A nanobody at the helix and loop surface of a TetR family regulator

A methionine at the end of a helix, just ahead of a loop rich in proline and serine, marked the site studied on the target, a TetR family transcriptional regulator from Nitrobacteraceae. No experiments were involved, so every structure and outcome described here was a computational prediction.

The target sequence, possibly a single domain of the protein, was: MEELNGKMLACQILVTGLIARVANEQRDPLRFLTDFRDEIRAVVNGVRIAGIEDSERVRRIAVQTVDELFSLMKPPSSDEPAGSSS

The starting nanobody was: QLQLVESGGGLVQAGGSMRLSCAASGSILKDTMGWHRQAPGKQRELVAAIKGERIDYDDSVKGRFTISRDNTKNTVYLQMNSLKVEDTAVYYCARTVGGFLLRFYWGQGTQVTVSS

Folding the sequences together gives this model.
């Protein structure tokens, strides 16, 4: 269990760092991250994986994991204005 | 402690000009700096961005707005010419600081109102 968790953490950090580097090359890095997260969430919600008994629970966990990883790519700033998400 | 200080907004007649300024507390040389705007009832949208020598504009402002940077003052400017009523919005300075992770900073916003 601890070995698998260590490998999972390493992969998550690698993917997070790569996505952040790609986002930083965009004209609007925050918009890129938001749009890409939403695209990935849509793909996750459409996936059908053979042999998974509770595919709805697996999708929920995957969406939560995607949201968590994207939060790590952009640590919150105290200067973000109100209504920026509207 | 404010990271970004905006100035220059206000009321202007259609066809007029206005310049916005955004002063940062540290070097902006490697950052993506930009201006976004949010009109009433609309989502915030990118107006102009600058990183290094790369400059990008929204199609609605090309030829009318110019973004520029003064690296010695760590200040970004938005020169707005030929203003239209549809340019009316709150304008926000945006700063993206790169690294292994990204950090995003916004100004407080400044109102630009274009009257007919």
């Amino acid at each position: 269990m601890e070995e698998l968790n260590g490998k999972m953490l390493a992969c998550q950090i690698l993917v997070t760092g790569l996505i952040a580097r790609v986002a930083n090359e965009q004209r609007d890095p925050l918009r890129f991250l938001t749009d890409f997260r939403d695209e990935i969430r849509a793909v996750v919600n459409g996936v059908r994986i053979a042999g998974i008994e509770d595919s709805e629970r697996v999708r929920r966990i995957a969406v939560q994991t995607v949201d968590e990883l994207f939060s790590l790519m952009k640590p919150p700033s105290s200067d973000e204005p109100a209504g920026s998400s509207s | 402690q404010l990271q970004l200080v905006e100035s220059g907004g206000g009321l202007v007649q259609a066809g007029g000009s206005m310049r916005l300024s955004c002063a940062a507390s540290g070097s902006i040389l490697k950052d993506t700096m930009g201006w976004h705007r949010q009109a009433p009832g609309k989502q915030r949208e990118l107006v102009a961005a600058i990183k290094g020598e790369r400059i990008d504009y929204d199609d609605s402002v090309k030829g009318r707005f110019t973004i520029s940077r003064d690296n010695t003052k760590n200040t970004v400017y938005l020169q707005m010419n030929s203003l239209k009523v549809e340019d009316t919005a709150v304008y926000y300075c945006a700063r993206t600081v790169g690294g292994f992770l990204l950090r995003f900073y916004w100004g407080q916003g400044t109102q630009v109102t274009v009257s007919s």

Residues were numbered sequentially along each chain, without an antibody numbering scheme. At the outset, the binder's CDR3 loop laid Phe100 against target Ile13 and Gly17, Leu101 against Met73, and Leu102 against Ala23 and Asn24, while its Phe104 sat among target Pro29, Leu30, Leu33 and Lys74. CDR2 and framework residues met the target's polar stretch from Asn24 to Asp28. A script chose the swaps, and each variant was built on and compared with the best design so far, called the reference.

The CDR3 variant Leu101Arg/Tyr105Ile ranked far worse than the starting design. Binder Leu101 had rested on target Met73 and Tyr105 had grazed Ser77, but the variant could not be placed reliably on the target. A charge beside the nonpolar methionine may have been unfavorable, although the two swaps could not be judged separately.

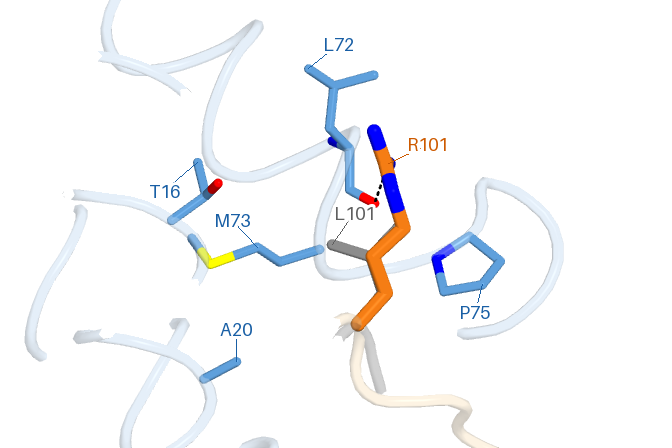
Leu101Arg near target Thr16, Leu72 and Met73, with the old side chain in gray, the new one in orange and target residues in blue. The close-ups each come from a single predicted structure, whose polar contacts are dashed; the text counts only contacts that most of the models share.

Leu101Tyr had a large positive predicted effect. Where leucine had reached only target Met73, tyrosine lay against Thr16, Leu72 and Met73 and formed a hydrogen bond to Thr16. Its ring probably suited the nonpolar surface while carrying a hydroxyl within reach of a polar partner. This variant became the reference.

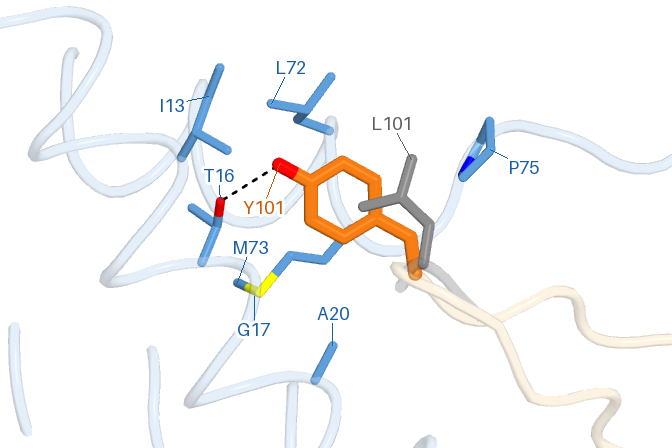
Leu101Tyr with target Thr16, Leu72, Met73 and Pro75.

Gly98Phe/Gly99Asn, also in CDR3, ranked better. Gly98 had only brushed target Asn24, whereas phenylalanine covered Ala20, Arg21 and Asn24 along one helical face. Elsewhere, binder Tyr101 gained contact with target Pro75, and binder Leu102 with target Ala20 and Leu33. Asn99 found no lasting partner, but replacing either glycine could have stiffened the loop, so the gain belonged to the pair. Both swaps joined Tyr101 in the new reference.

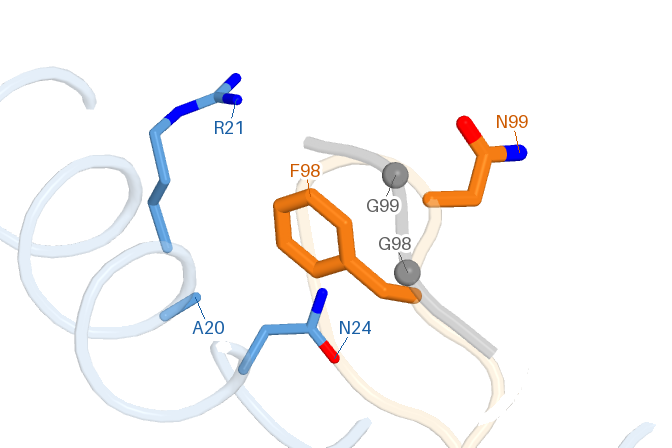
Gly98Phe/Gly99Asn with target Ala20, Arg21 and Asn24.

For Tyr101Gly, the predicted effect was large and negative. Removing the side chain ended the hydrogen bond to target Thr16 and all steady packing at this position. Binder Phe104 and Tyr105 also lost their contacts with target Ser77, which suggested that Tyr101 helped to seat the rest of CDR3.

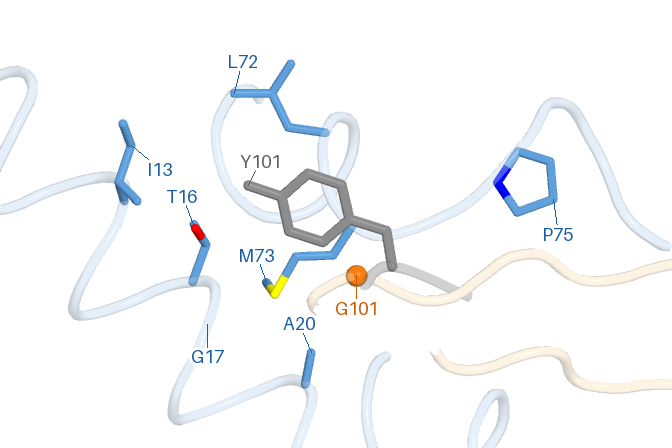
Tyr101Gly with target Thr16, Leu72, Met73 and Pro75.

Arg54Lys/Phe104Tyr ranked far worse. In the reference, Arg54 of CDR2 donated a hydrogen bond to the backbone of target Glu25, while binder Phe104 occupied its largely nonpolar patch and bonded through its backbone to target Ser77. No dependable pose emerged for the variant. An added hydroxyl might have been hard to bury in that patch, but the lysine could also have contributed.

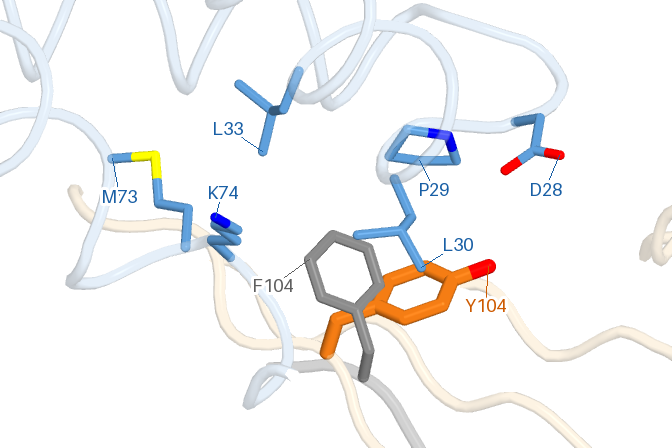
Phe104Tyr with target Asp28, Pro29, Leu30, Leu33 and Lys74.

Phe104Leu, made alone, had a strongly negative predicted effect. Leucine kept the position hydrophobic, yet the complex could no longer be modelled with confidence. The surface formed by target Pro29, Leu30, Leu33 and Lys74 therefore seemed to require the size or flatness of the phenyl ring as well as its nonpolar character.

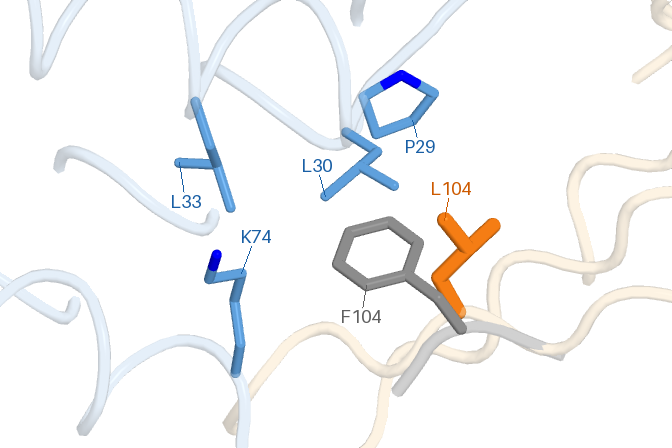
Phe104Leu laid onto the earlier design's pose, with target Pro29, Leu30, Leu33 and Lys74.

With Tyr101His/Leu102Val, the design ranked far worse. Histidine only skimmed the tyrosine's site and made no hydrogen bond to target Thr16. Valine retained target Ala20 and Leu33, but lost the leucine's packing against Asn24 and its backbone hydrogen bond to the Met73 backbone. The pose shifted, separating binder Phe98 from target Ala20 and Arg21 and bringing binder Lys62 near the like charge of target Arg27. New contacts, including binder Leu46 against target Asp28, apparently did not compensate for the two smaller side chains.

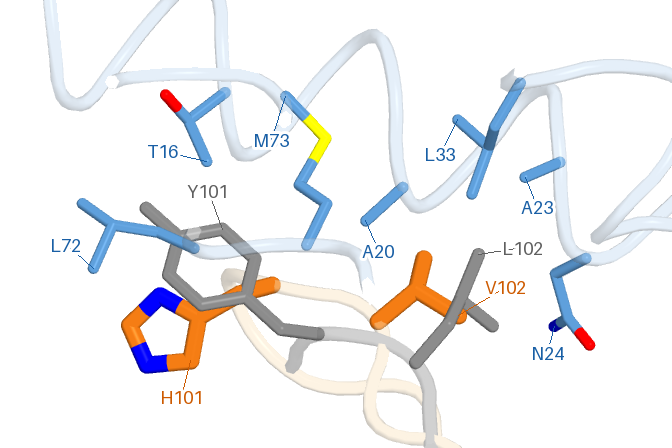
Tyr101His/Leu102Val with target Thr16, Ala20, Asn24, Leu33 and Met73.

The predicted effect of Arg54Glu/Phe104Tyr was strongly negative. No reliable arrangement was found, so the new contacts were unknown. Glutamate could not have donated the arginine's hydrogen bond and might have been repelled by target Glu25, although the tyrosine at binder position 104 offered an equally plausible cause.

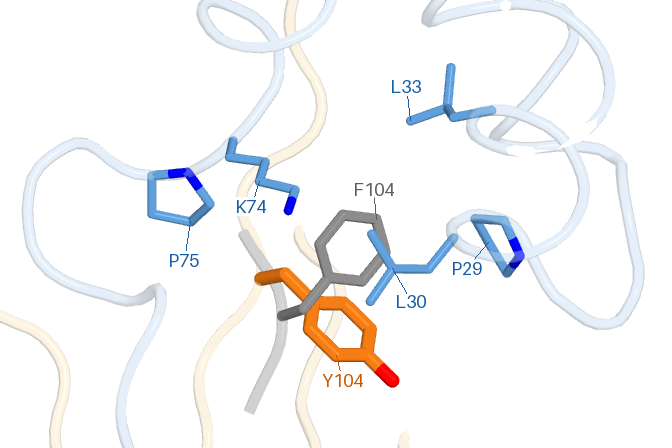
Phe104Tyr with target Pro29, Leu30, Leu33, Lys74 and Pro75.

Phe98Leu ranked worse. Leucine still met target Ala20 and Asn24 but no longer reached Arg21, which instead gained packing and a backbone hydrogen bond from binder Phe100. Binder Tyr101 and Arg103 both lost contact with target Pro75. The phenyl ring probably spanned the helical face more effectively than a shorter, branched side chain.

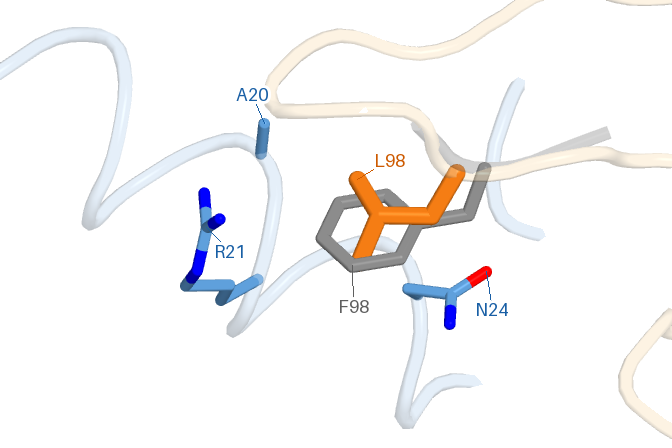
Phe98Leu with target Ala20, Arg21 and Asn24.

Lys51His/Phe104Tyr produced a large negative predicted effect. Lys51 of CDR2 had formed a hydrogen bond to the backbone of target Asn24, which the shorter histidine might not have reached, but the variant gave no trustworthy pose to inspect. Phe104Tyr had now accompanied the same result with different partners, casting suspicion on the hydroxyl without isolating it.

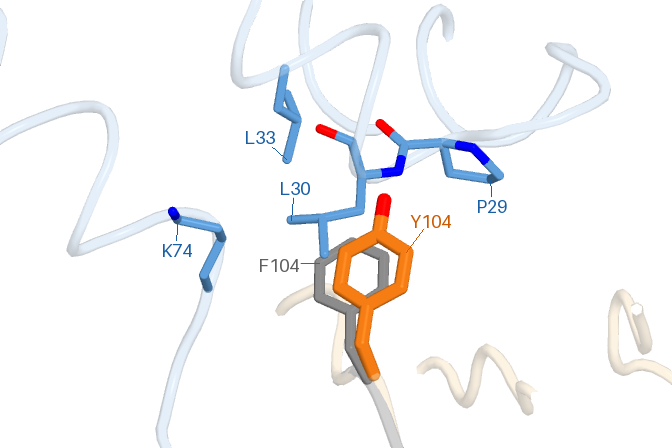
Phe104Tyr laid onto the earlier design's pose, with target Pro29, Leu30, Leu33 and Lys74.

Tyr105Arg, at the end of CDR3, ranked worse. Tyrosine had rested against target Ser77, whereas arginine made only glancing contact with Ser77, Ser78 and Asp79, forming no salt bridge with the aspartate. Binder Tyr101 and Arg103 lost target Pro75, and Arg103 also lost its hydrogen bond to the target's Pro76 backbone. A ring here appeared to support the target loop better than a flexible, charged chain.

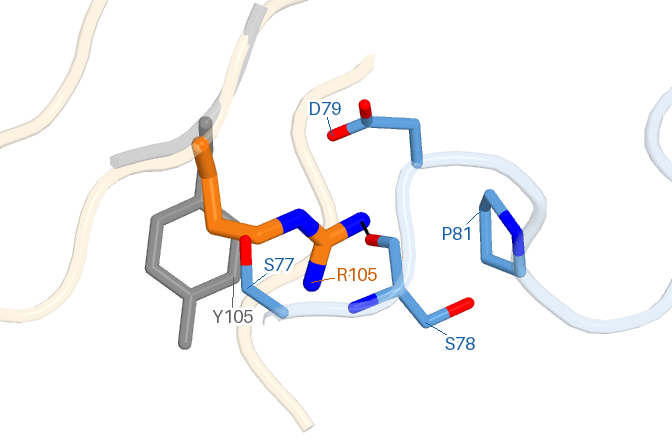
Tyr105Arg with target Ser77, Ser78, Asp79 and Pro81.

For Thr32Lys/Phe104Trp, the predicted effect was large and negative. Thr32 of CDR1 had lain at the fringe of target Asn24, Arg27 and Pro29, and the variant's placement was uncertain. Tryptophan may have overfilled the phenylalanine's site, or lysine may have brought an unwelcome positive charge toward target Arg27.

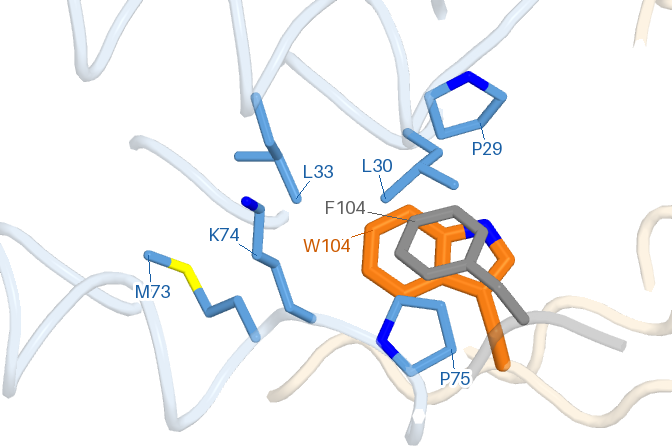
Phe104Trp with target Pro29, Leu30, Leu33, Met73 and Lys74.

Tyr101Ile ranked far worse than the reference. Isoleucine preserved contact with target Met73 and Pro75 but reached neither Thr16 nor Leu72. Farther along CDR3, Arg103 lost its bond to target Pro76 and Tyr105 its packing against target Ser77. Nonpolar bulk near the methionine thus seemed insufficient without the tyrosine's reach and hydrogen bond.

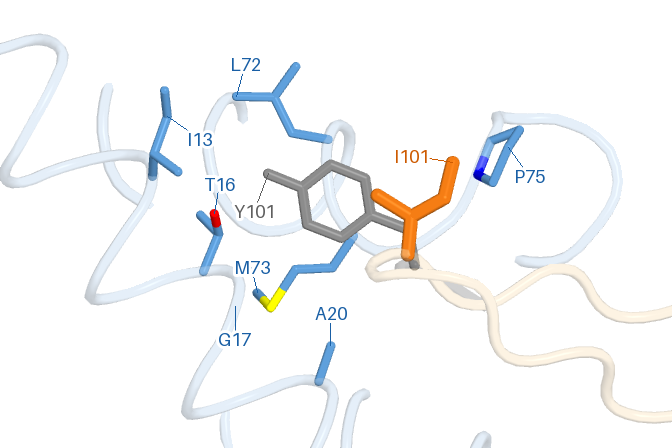
Tyr101Ile with target Thr16, Leu72, Met73 and Pro75.

Phe98Trp had a strongly negative predicted effect. Tryptophan touched the same target residues as phenylalanine, namely Ala20, Arg21 and Asn24, so its own contacts did not explain the result. Binder Tyr101, however, lost its hydrogen bond to target Thr16 and its packing against Thr16 and Met73. The larger ring may have been accommodated at the expense of that nearby anchor.

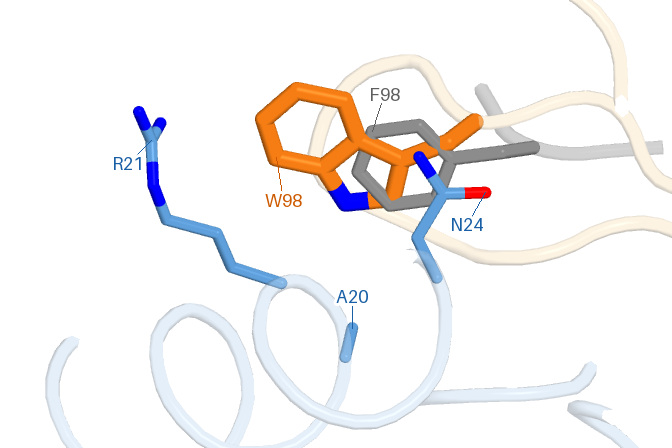
Phe98Trp with target Ala20, Arg21 and Asn24.

The variant carrying Phe104Val ranked far worse. Of the phenylalanine's partners, valine kept only target Leu30, and the backbone hydrogen bond to Ser77 disappeared. Binder Leu102 also lost target Ala20, while binder Tyr101 and Arg103 lost target Pro75. Underfilling this site appeared to loosen the neighboring part of CDR3.

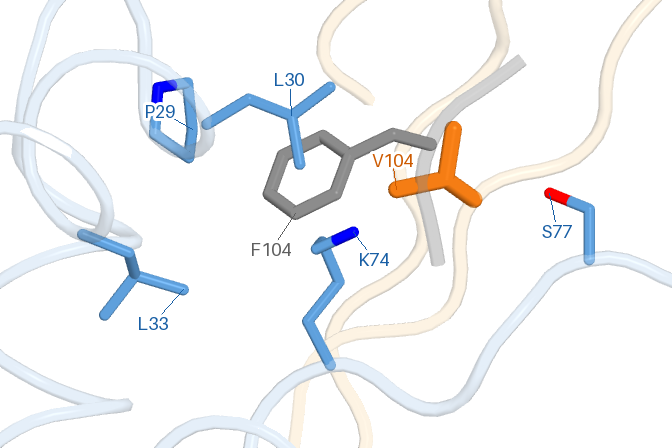
Phe104Val with target Pro29, Leu30, Leu33, Lys74 and Ser77.

The predicted effect of Leu102Ile/Phe104Tyr was strongly negative. Binder Leu102 had fitted among target Ala20, Asn24 and Leu33 while pairing its backbone with that of Met73, and the variant yielded no credible pose. Isoleucine branches closer to the backbone and could have disturbed that fit, but the accompanying tyrosine prevented any separate verdict on it.

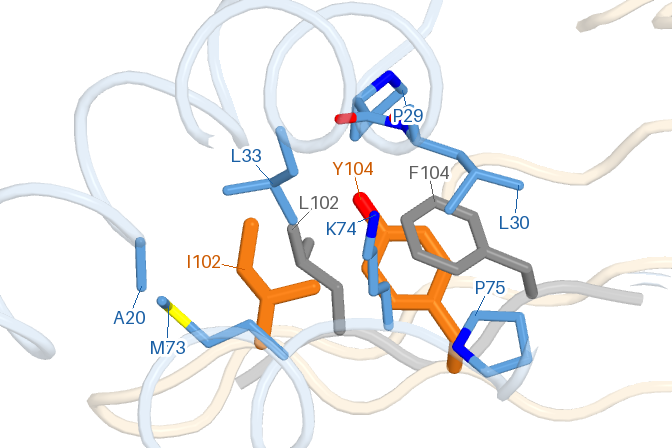
Leu102Ile/Phe104Tyr with target Ala20, Pro29, Leu30, Leu33 and Met73.

Arg103Lys, in CDR3, ranked worse. Lysine retained the positive charge and the packing against target Pro75, but lost the hydrogen bond to the Pro76 backbone. The longer reach and hydrogen-bonding geometry of arginine's guanidinium group probably supplied something that charge alone could not.

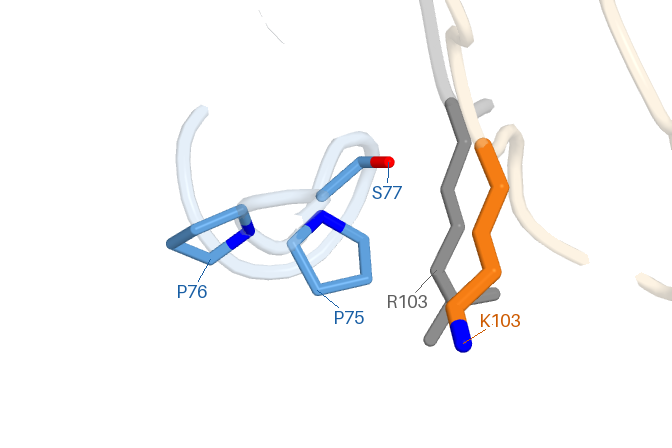
Arg103Lys with target Pro75, Pro76 and Ser77.

Tyr101Leu, which restored the starting residue, had a large negative predicted effect. Leucine merely brushed target Leu72 and Met73, leaving Thr16 and Pro75 without contact from this position. The advantage of tyrosine therefore persisted in the loop that now carried Phe98 and Asn99.

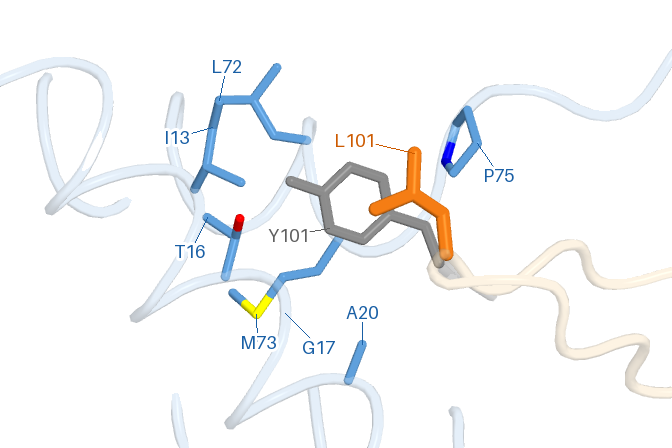
Tyr101Leu with target Thr16, Leu72, Met73 and Pro75.

Phe98Ser ranked far worse. The small polar side chain offered little to replace the ring's packing against target Ala20, Arg21 and Asn24, and the binder could not be positioned confidently. Lost packing was probably only part of the reason, since earlier designs had adopted a pose with glycine at both positions 98 and 99.

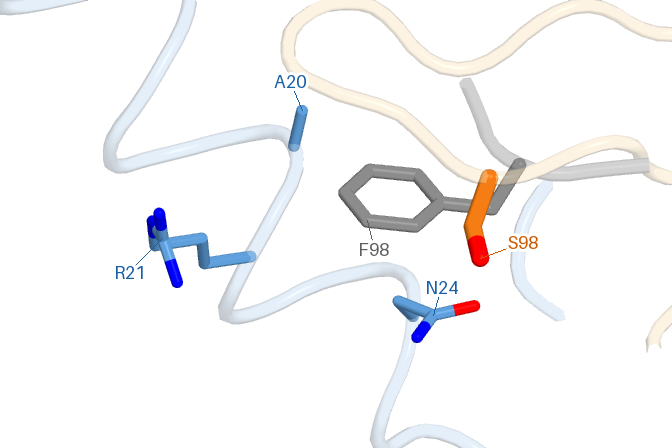
Phe98Ser with target Ala20, Arg21 and Asn24.

The best design overall carried Gly98Phe/Gly99Asn/Leu101Tyr. It ranked far better than the starting nanobody, and its interface was predicted with confidence.

Its sequence was: QLQLVESGGGLVQAGGSMRLSCAASGSILKDTMGWHRQAPGKQRELVAAIKGERIDYDDSVKGRFTISRDNTKNTVYLQMNSLKVEDTAVYYCARTVFNFYLRFYWGQGTQVTVSS

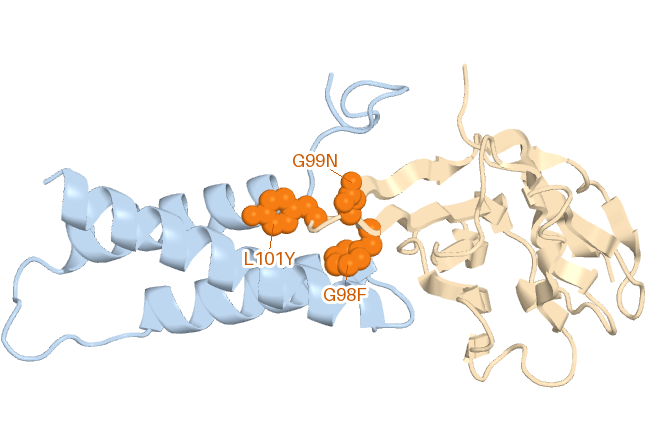
The whole final complex, with the target in pale blue, the binder in pale orange and the side chains changed by Gly98Phe/Gly99Asn/Leu101Tyr as orange spheres.

Taken together, the predictions favored a CDR3 that bridged the target's helices and adjoining loop with aromatic side chains of closely matched size. Binder position 101 called for tyrosine, spanning target Thr16, Leu72, Met73 and Pro75 with a hydrogen bond to Thr16, although the contributions of ring and hydroxyl were never separated. Phenylalanine was preferred at binder position 104, among target Pro29, Leu30, Leu33 and Lys74, and at position 98, across target Ala20, Arg21 and Asn24. Binder Arg103 and Tyr105 engaged the target loop from Pro75 to Ser77, and each was favored over the replacement tested alone. Binder Phe100 and Leu102 added nonpolar packing, and Lys51 and Arg54 bonded to the target backbone, but their individual requirements remained open.

The changes to avoid, according to the predictions, were smaller or aliphatic substitutes for the rings at binder positions 98, 101 and 104, and enlargement to tryptophan at 98. Tyrosine and tryptophan at 104 were also suspect, though seen only in paired swaps. The favored side chains were those that filled their own sites while leaving the contacts of their CDR3 neighbors intact.